Q: The target is an N-acetyltransferase domain-containing protein, with this sequence: MNIETTLTTLKDAYIIKNMYPLYLHDLSGHYGLTDGPVLNEHGIFEDSPEVRTLAEQYDVQNIWWEKPGCLYPFLIRADGRPAGFALVATPPHCAKGVDYFMNDFFVLQPYRGQGYAQQAALQVFGRFAGVWELFTNPAAKNVIGQKFWRKTVSDYTNGIYEEKAGDTFDGYKLSFRFNNAKIK

The starting minibinder is: MFLRLYQRYRQLLLKAFNDGNEEAIKKLRKLGKNRFNMQIVGEVYKKHPELSVDEIIAEAIKIIKENQ

A model of the two together, with the target as the first chain:
């Protein structure tokens, strides 16, 4: 399986937007009905009852393509087919002292458990040198995601990283932080 | 809207966190327990990106009370 990561522009933003509901579905499973995304009466992961279609929702989601050089929306392909995305933020859209923040990372379920998600994450980490940070949900429902990031970050850094559970701007998270500018 | 309005709410919360503004963090987290309130915060921030975190919070609270 050939795994490719490419930076998208506004012209191909729709490919990521089409997959975003699949990502929200994953989040709804991890966070539940109280804290996670829920469907409105039209079946859209959207709080507003006026949004009836994905097309109506997509028109408001351009922020990731409106700030080139600051927000980096990567498309993940497997053998040329869309397979997920990685949305990387830089200051001021990340915590003080962080250069690159993995804001969102998603791989379609059929590609999971085969090393493809790790390959994609390593490609994205390799695009930028500096202090990296990512969060994952520390709950028992997300133990697979926790193990995935622990293995991925450990393999990438040869074990030279920080892992902690604690309060963040985004709530209580399991956080991983490393500096790939200092990895030989 | 979760994708659009949560992102602006999250950006505002991040700004409060990076500024060390603990009162703003507390207020935003209270508002964030309700998705409708997060939407109002996000809309205020979108419409008035020049306002401080504290000013955006104050305006959002005013709008929430007027809608009750």
């Amino acid at each position: 399986m050939n795994i490719e990561t490419t930076l998208t522009t506004l012209k191909d933003a729709y490919i990521i937007k089409n997959m975003y509901p699949l990502y929200l579905h994953d989040l709804s499973g991890h966070y539940g009905l109280t804290d996670g995304p829920v469907l409105n009466e039209h079946g859209i992961f959207e709080d507003s009852p006026e949004v009836r279609t994905l097309a109506e929702q997509y028109d408001v989601q351009n922020i990731w393509w409106e700030k080139p050089g600051c927000l980096y929306p990567f498309l993940i392909r497997a053998d040329g087919r869309p397979a997920g995305f990685a949305l990387v933020a830089t200051p001021p859209h990340c915590a003080k002292g962080v250069d690159y923040f993995m804001n969102d990372f998603f791989v379609l379920q059929p590609y999971r458990g085969q090393g493809y998600a790790q390959q994609a994450a390593l490609q994205v980490f390799g695009r930028f040198a500096g202090v990296w940070e990512l969060f994952t949900n520390p709950a028992a429902k997300n133990v697979i995601g926790q193990k995935f990031w622990r293995k991925t970050v450990s393999d990438y850094t040869n074990g030279i990283y920080e892992e902690k559970a604690g309060d963040t701007f985004d709530g209580y998270k399991l956080s991983f932080r490393f500096n790939n500018a200092k990895i030989k | 809207m979760f994708l659009r309005l949560y992102q602006r709410y999250r950006q505002l919360l991040l700004k409060a966190f990076n500024d060390g503004n603990e009162e703003a963090i507390k207020k935003l987290r209270k508002l964030g327990k309700n998705r409708f309130n997060m939407q109002i915060v996000g809309e205020v921030y979108k419409k008035h990106p020049e306002l401080s975190v504290d000013e955006i919070i104050a305006e959002a609270i005013k709008i929430i009370k007027e809608n009750q």

A: All structures and binding outcomes here are computed rather than measured, and may be mistaken.

Q: What does R10Y/R29F do to the binder?

A: It brings a large predicted loss, with no reliable pose. In the parent, Arg10 on helix 1 forms a salt bridge with target Asp170, hydrogen-bonds to Asn103 and rests against Phe169. Arg29 on helix 2 pairs with target Asp167 and hydrogen-bonds to the Thr168 backbone. Neutral aromatic rings cannot supply either salt bridge.

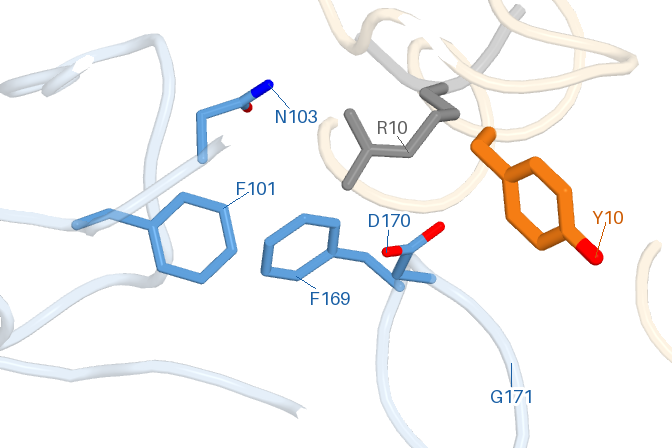
R10Y near target Asn103, Phe169 and Asp170, with the old side chain gray, the new one orange and target residues blue. Only one of the repeated predictions is pictured each time, with dashes for its possible hydrogen bonds; only those that persist from model to model count as bonds in the text.

Q: How about L14V/F17V, both on helix 1?

A: The modelled interface deteriorates sharply. Val14 keeps leucine's contacts with target His93, Cys94 and Phe169, but Val17 loses phenylalanine's hold on Thr168 and Phe169, probably for lack of reach. Binder Arg29 also loses its salt bridge.

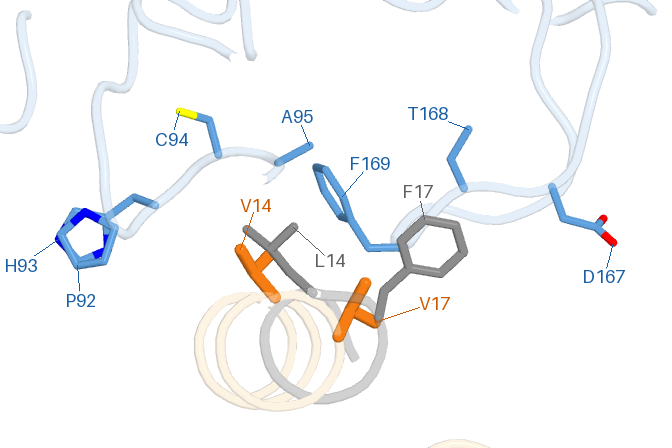
L14V/F17V beside target His93, Cys94, Thr168 and Phe169.

Q: And L14F/R35W?

A: This candidate underperforms badly in silico and finds no dependable pose. Phenylalanine may crowd Leu14's site, while tryptophan replaces a helix 3 arginine that hydrogen-bonds to the target's Gly36 backbone and touches Asp47. Either could be responsible.

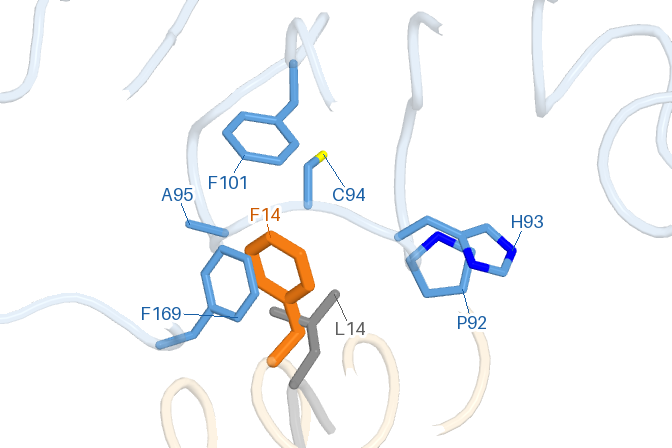
L14F near target His93, Cys94 and Phe169.

Q: What happens with R10N/R29Q?

A: It comes out far behind in the prediction. Neither amide keeps steady contact with the target, so both salt bridges disappear. Polarity alone seems a poor substitute for the two arginines.

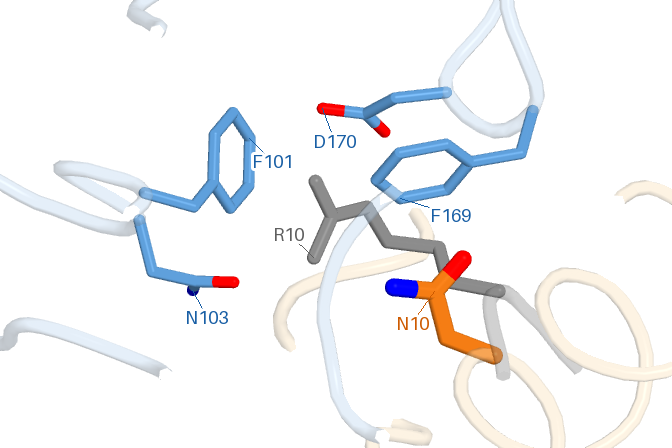
R10N near target Asn103, Phe169 and Asp170.

Q: What about L14I/R29M?

A: The result is a predicted loss. Ile14 touches the same target residues as leucine, but Met29 abandons Asp167 and Thr168. Binder Gln7 gains a hydrogen bond to target Gln61, evidently too little to compensate.

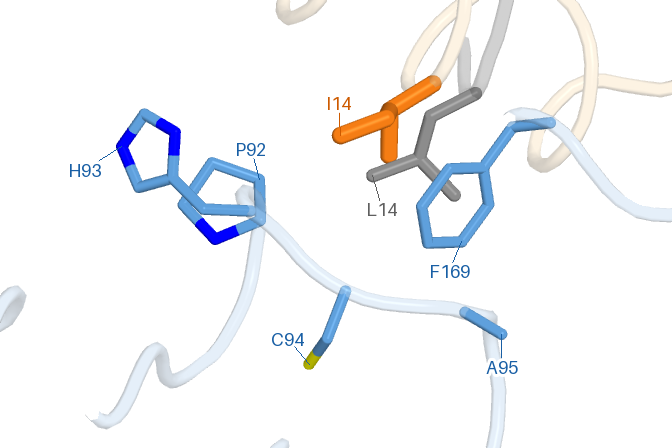
L14I beside target His93, Cys94 and Phe169.

Q: How does R10H/F17N fare?

A: It underperforms heavily in silico, leaving the pose uncertain. Histidine is shorter than arginine and mostly neutral, so probably pairs poorly with target Asp170. Asparagine also removes the ring that covers target Thr168 and Phe169.

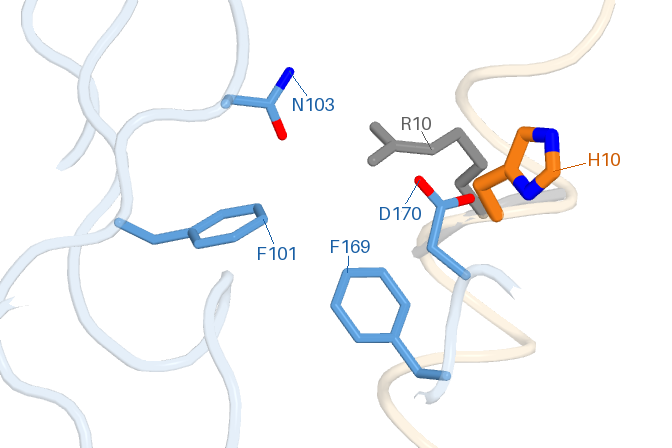
R10H overlaid on the parent's pose, near target Asn103, Phe169 and Asp170.

Q: And L13I/F17N?

A: The modelled interface deteriorates. On helix 1, Ile13 sits against target Phe169, which leucine only grazes, but Asn17 leaves Thr168 and Phe169 and merely brushes Ala95 and Lys96. The binder shifts, gaining contacts through Leu3 and Arg4 while losing Arg29's bonds.

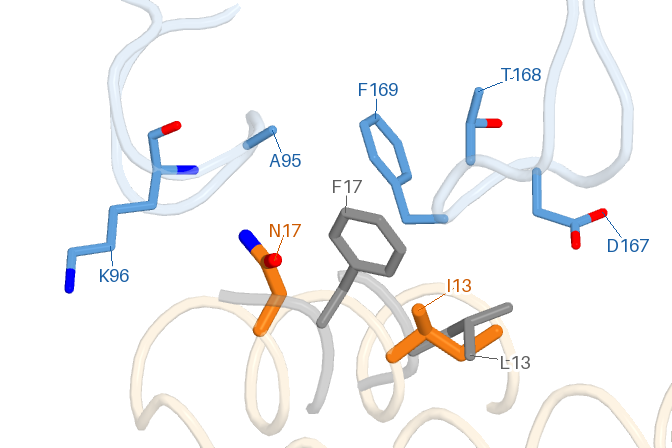
L13I/F17N near target Ala95, Lys96, Thr168 and Phe169.

Q: What comes of R8K/R29H?

A: It comes out ahead in the prediction and becomes the parent. Lys8 on helix 1 drops arginine's faint contact with target Ile63, and His29 lies against Asp167 without the salt bridge. The pose shifts: binder Arg35 leaves target Asp47, while Leu3 gains packing against Pro37, Phe45 and Glu46. That new burial may explain the gain, though neither replacement can be credited alone.

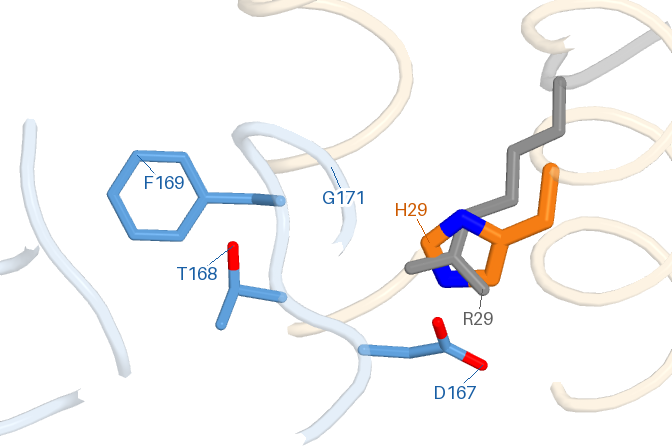
R29H beside target Asp167 and Thr168.

Q: How does L13N/F17L compare with that parent?

A: The prediction is essentially unchanged, so the parent stays. Asn13 touches target Phe169 as leucine now does, and Leu17 keeps Phe169 while trading Thr168 for Ala95. A sizeable hydrophobic side chain apparently serves at 17 without being aromatic.

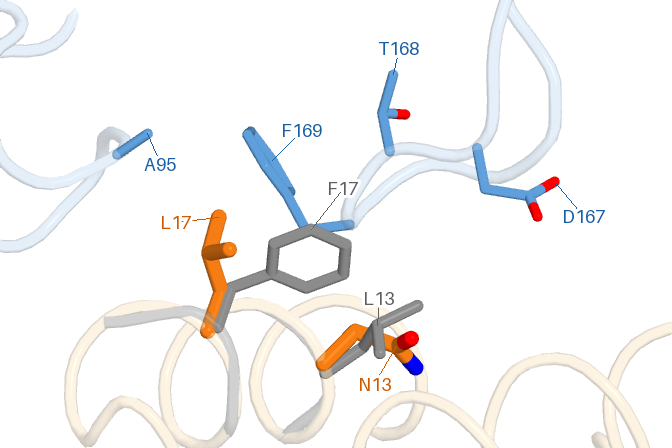
L13N/F17L near target Ala95, Thr168 and Phe169.

Q: What about N18M/H29Y?

A: A large predicted loss follows, with no trustworthy pose. The parent's Asn18, on helix 1, hydrogen-bonds to the backbone of target Cys94 and Lys96, which methionine cannot reproduce. Tyrosine may also fit poorly against target Asp167.

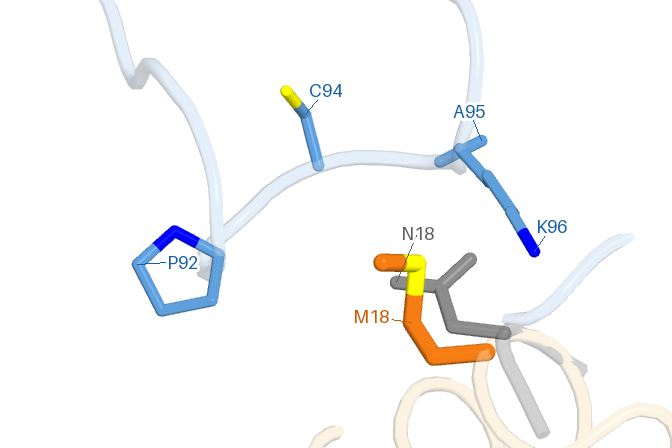
N18M overlaid on the parent's pose, near target Cys94, Ala95 and Lys96.

Q: And F17Y/H29R?

A: This pair underperforms in silico. Tyr17 keeps phenylalanine's contacts with target Thr168 and Phe169, and Arg29 restores the salt bridge to Asp167, while binder Gln39 loses touch with target Asp47. The contacts hardly explain the loss, but recovering that bridge clearly guarantees no gain.

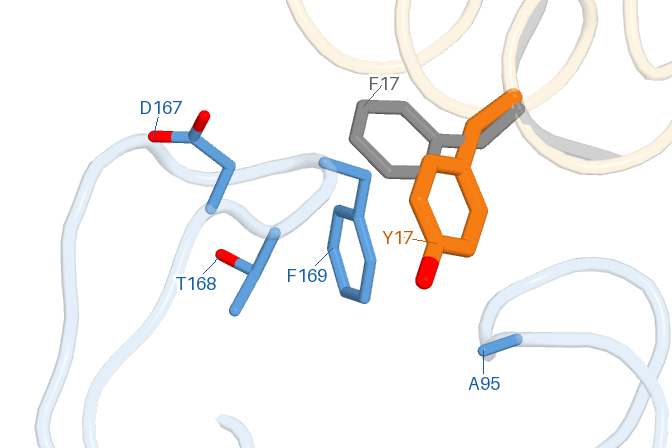
F17Y beside target Thr168 and Phe169.

Q: What does L3I/L14M do?

A: The modelled interface deteriorates greatly. Leu3, in the binder's opening loop, contacts target Leu24, Pro37, Phe45, Glu46 and Asp47; isoleucine retains only Asp47. Binder Arg4 also loses its backbone hydrogen bond to that aspartate. Met14 keeps leucine's partners, so suspicion falls on isoleucine's different branching.

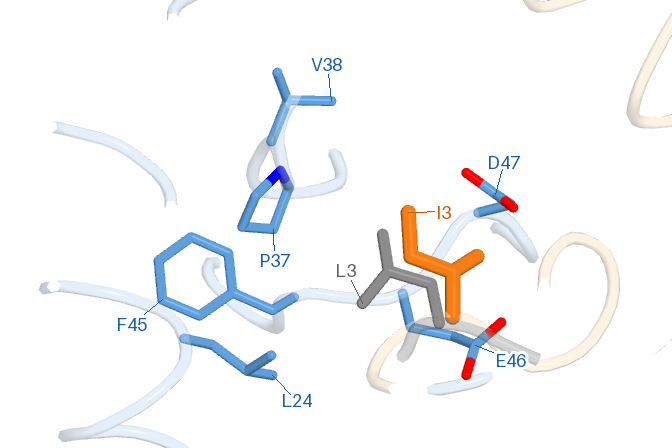
L3I near target Leu24, Pro37, Phe45, Glu46 and Asp47.

Q: How about N18W/H29R?

A: It falls far behind in the prediction, with no convincing pose. Arg29 still allows a pose alongside F17Y, so Trp18 is the likelier cause: its bulky ring cannot mimic asparagine's hydrogen bonds to the target backbone.

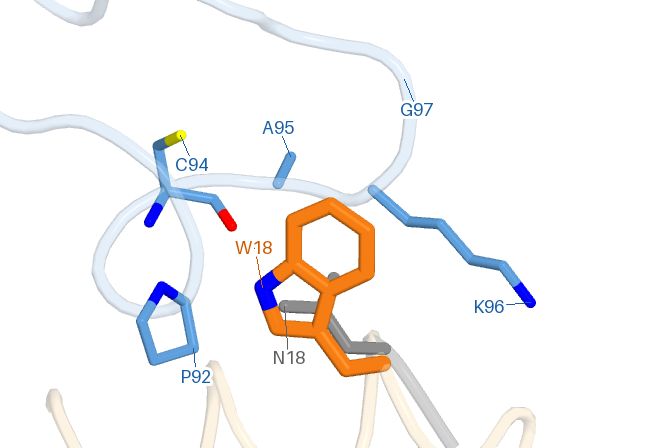
N18W overlaid on the parent's pose, near target Cys94, Ala95 and Lys96.

Q: What happens with F17W/N37E?

A: It outperforms the parent in silico and takes its place. Trp17 keeps target Thr168 and Phe169 and also reaches Asp167, plausibly because its broader ring covers more of that loop. Position 37, on helix 3, has no steady target contact before or after, though an indirect contribution remains possible.

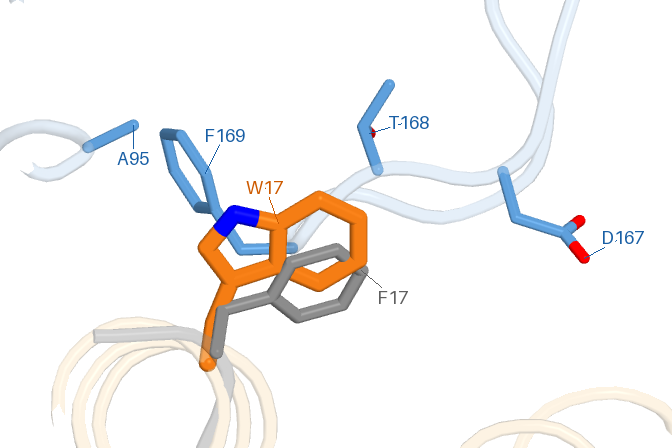
F17W beside target Asp167, Thr168 and Phe169.

Q: And F2D/E43L?

A: This gives a predicted loss. Phe2, in the opening loop, rests on target Leu27, whereas aspartate puts a negative charge near Glu46, probably causing repulsion. Binder Leu3 loses much of its packing, although it and Met1 gain backbone hydrogen bonds. Position 43, on helix 3, makes no steady contact either way.

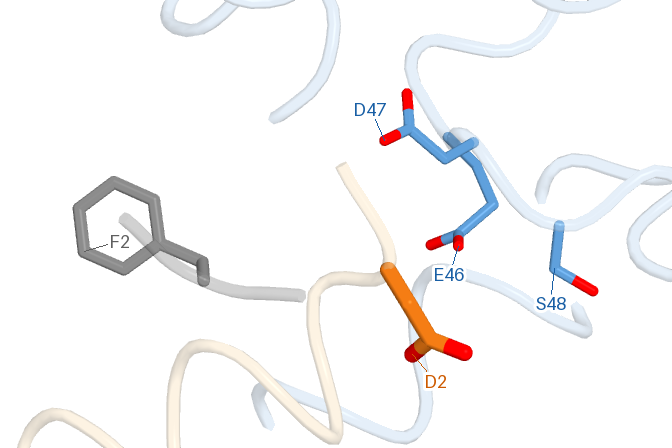
F2D near target Glu46 and Asp47, with the parent overlaid on the new pose.

Q: How does Q7F/K46L fare?

A: It comes out behind in the prediction. Gln7 on helix 1 skims target Val60, and phenylalanine finds no lasting contact. Leu46 on helix 3 removes lysine's salt bridge to target Glu50. The pose moves, and binder Phe2 and Leu3 both lose packing.

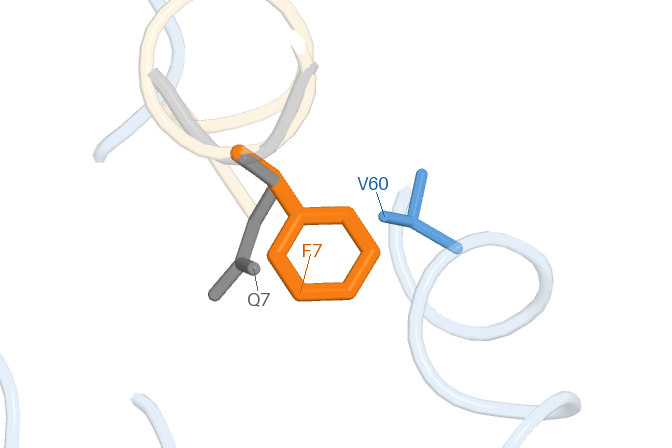
Q7F near target Val60.

Q: What about L5V/L14F?

A: The predicted loss is large, and no clear pose emerges. Leu5 on helix 1 touches target Asp47 and hydrogen-bonds to it through its backbone; valine, which favors helices less, might disturb this. Both candidates carrying Phe14 lose their pose, suggesting crowding, although neither isolates it.

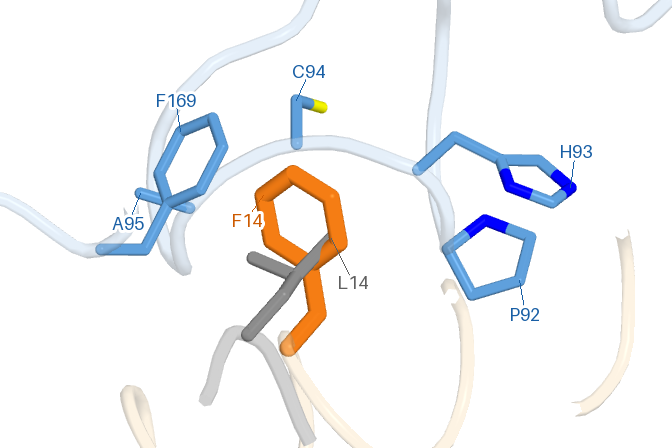
L14F beside target His93, Cys94 and Phe169.

Q: Which design is best overall?

A: The one carrying R8K/F17W/R29H/N37E, which comes out far ahead of the start in the prediction and has a confidently modelled interface: MFLRLYQKYRQLLLKAWNDGNEEAIKKLHKLGKNRFEMQIVGEVYKKHPELSVDEIIAEAIKIIKENQ

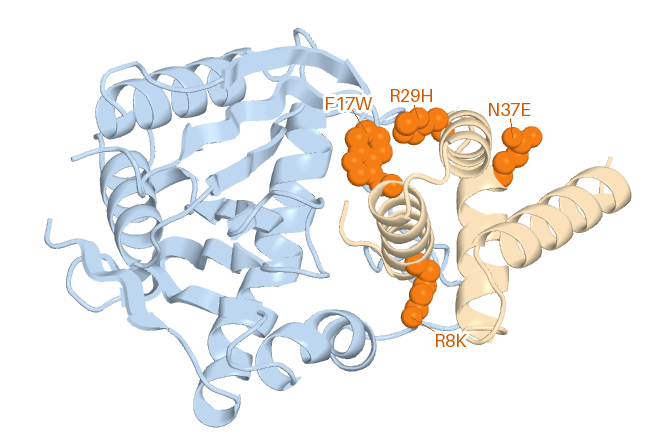
The final complex, with the target pale blue, the binder pale orange and side chains that differ from the start as orange spheres.

Q: What does this target want from a binder?

A: The predictions favor a helix 1 face that grips the target's loops around Cys94 and Phe169. That means a long, positive arginine at binder position 10 for target Asp170 and Asn103, leucine at 14, a large hydrophobic side chain at 17, preferably tryptophan, and asparagine at 18 for backbone hydrogen bonds. Histidine at 29 suits target Asp167 without needing a salt bridge.

At the binder's N-terminus, they favor hydrophobic Phe2 and Leu3 against target Leu27, Leu24, Pro37 and Phe45, with the backbone of binder residues 4 to 6 bonding to target Asp47. Binder Arg35 adds hydrogen bonds to the target backbone, and Lys46 pairs with target Glu50.

They disfavor neutral residues at binder position 10, aromatic bulk at 14, bulky hydrophobic residues at 18, valine or asparagine at 17, isoleucine at 3 and negative charge near target Glu46. Since every candidate changes two positions, each preference remains an inference.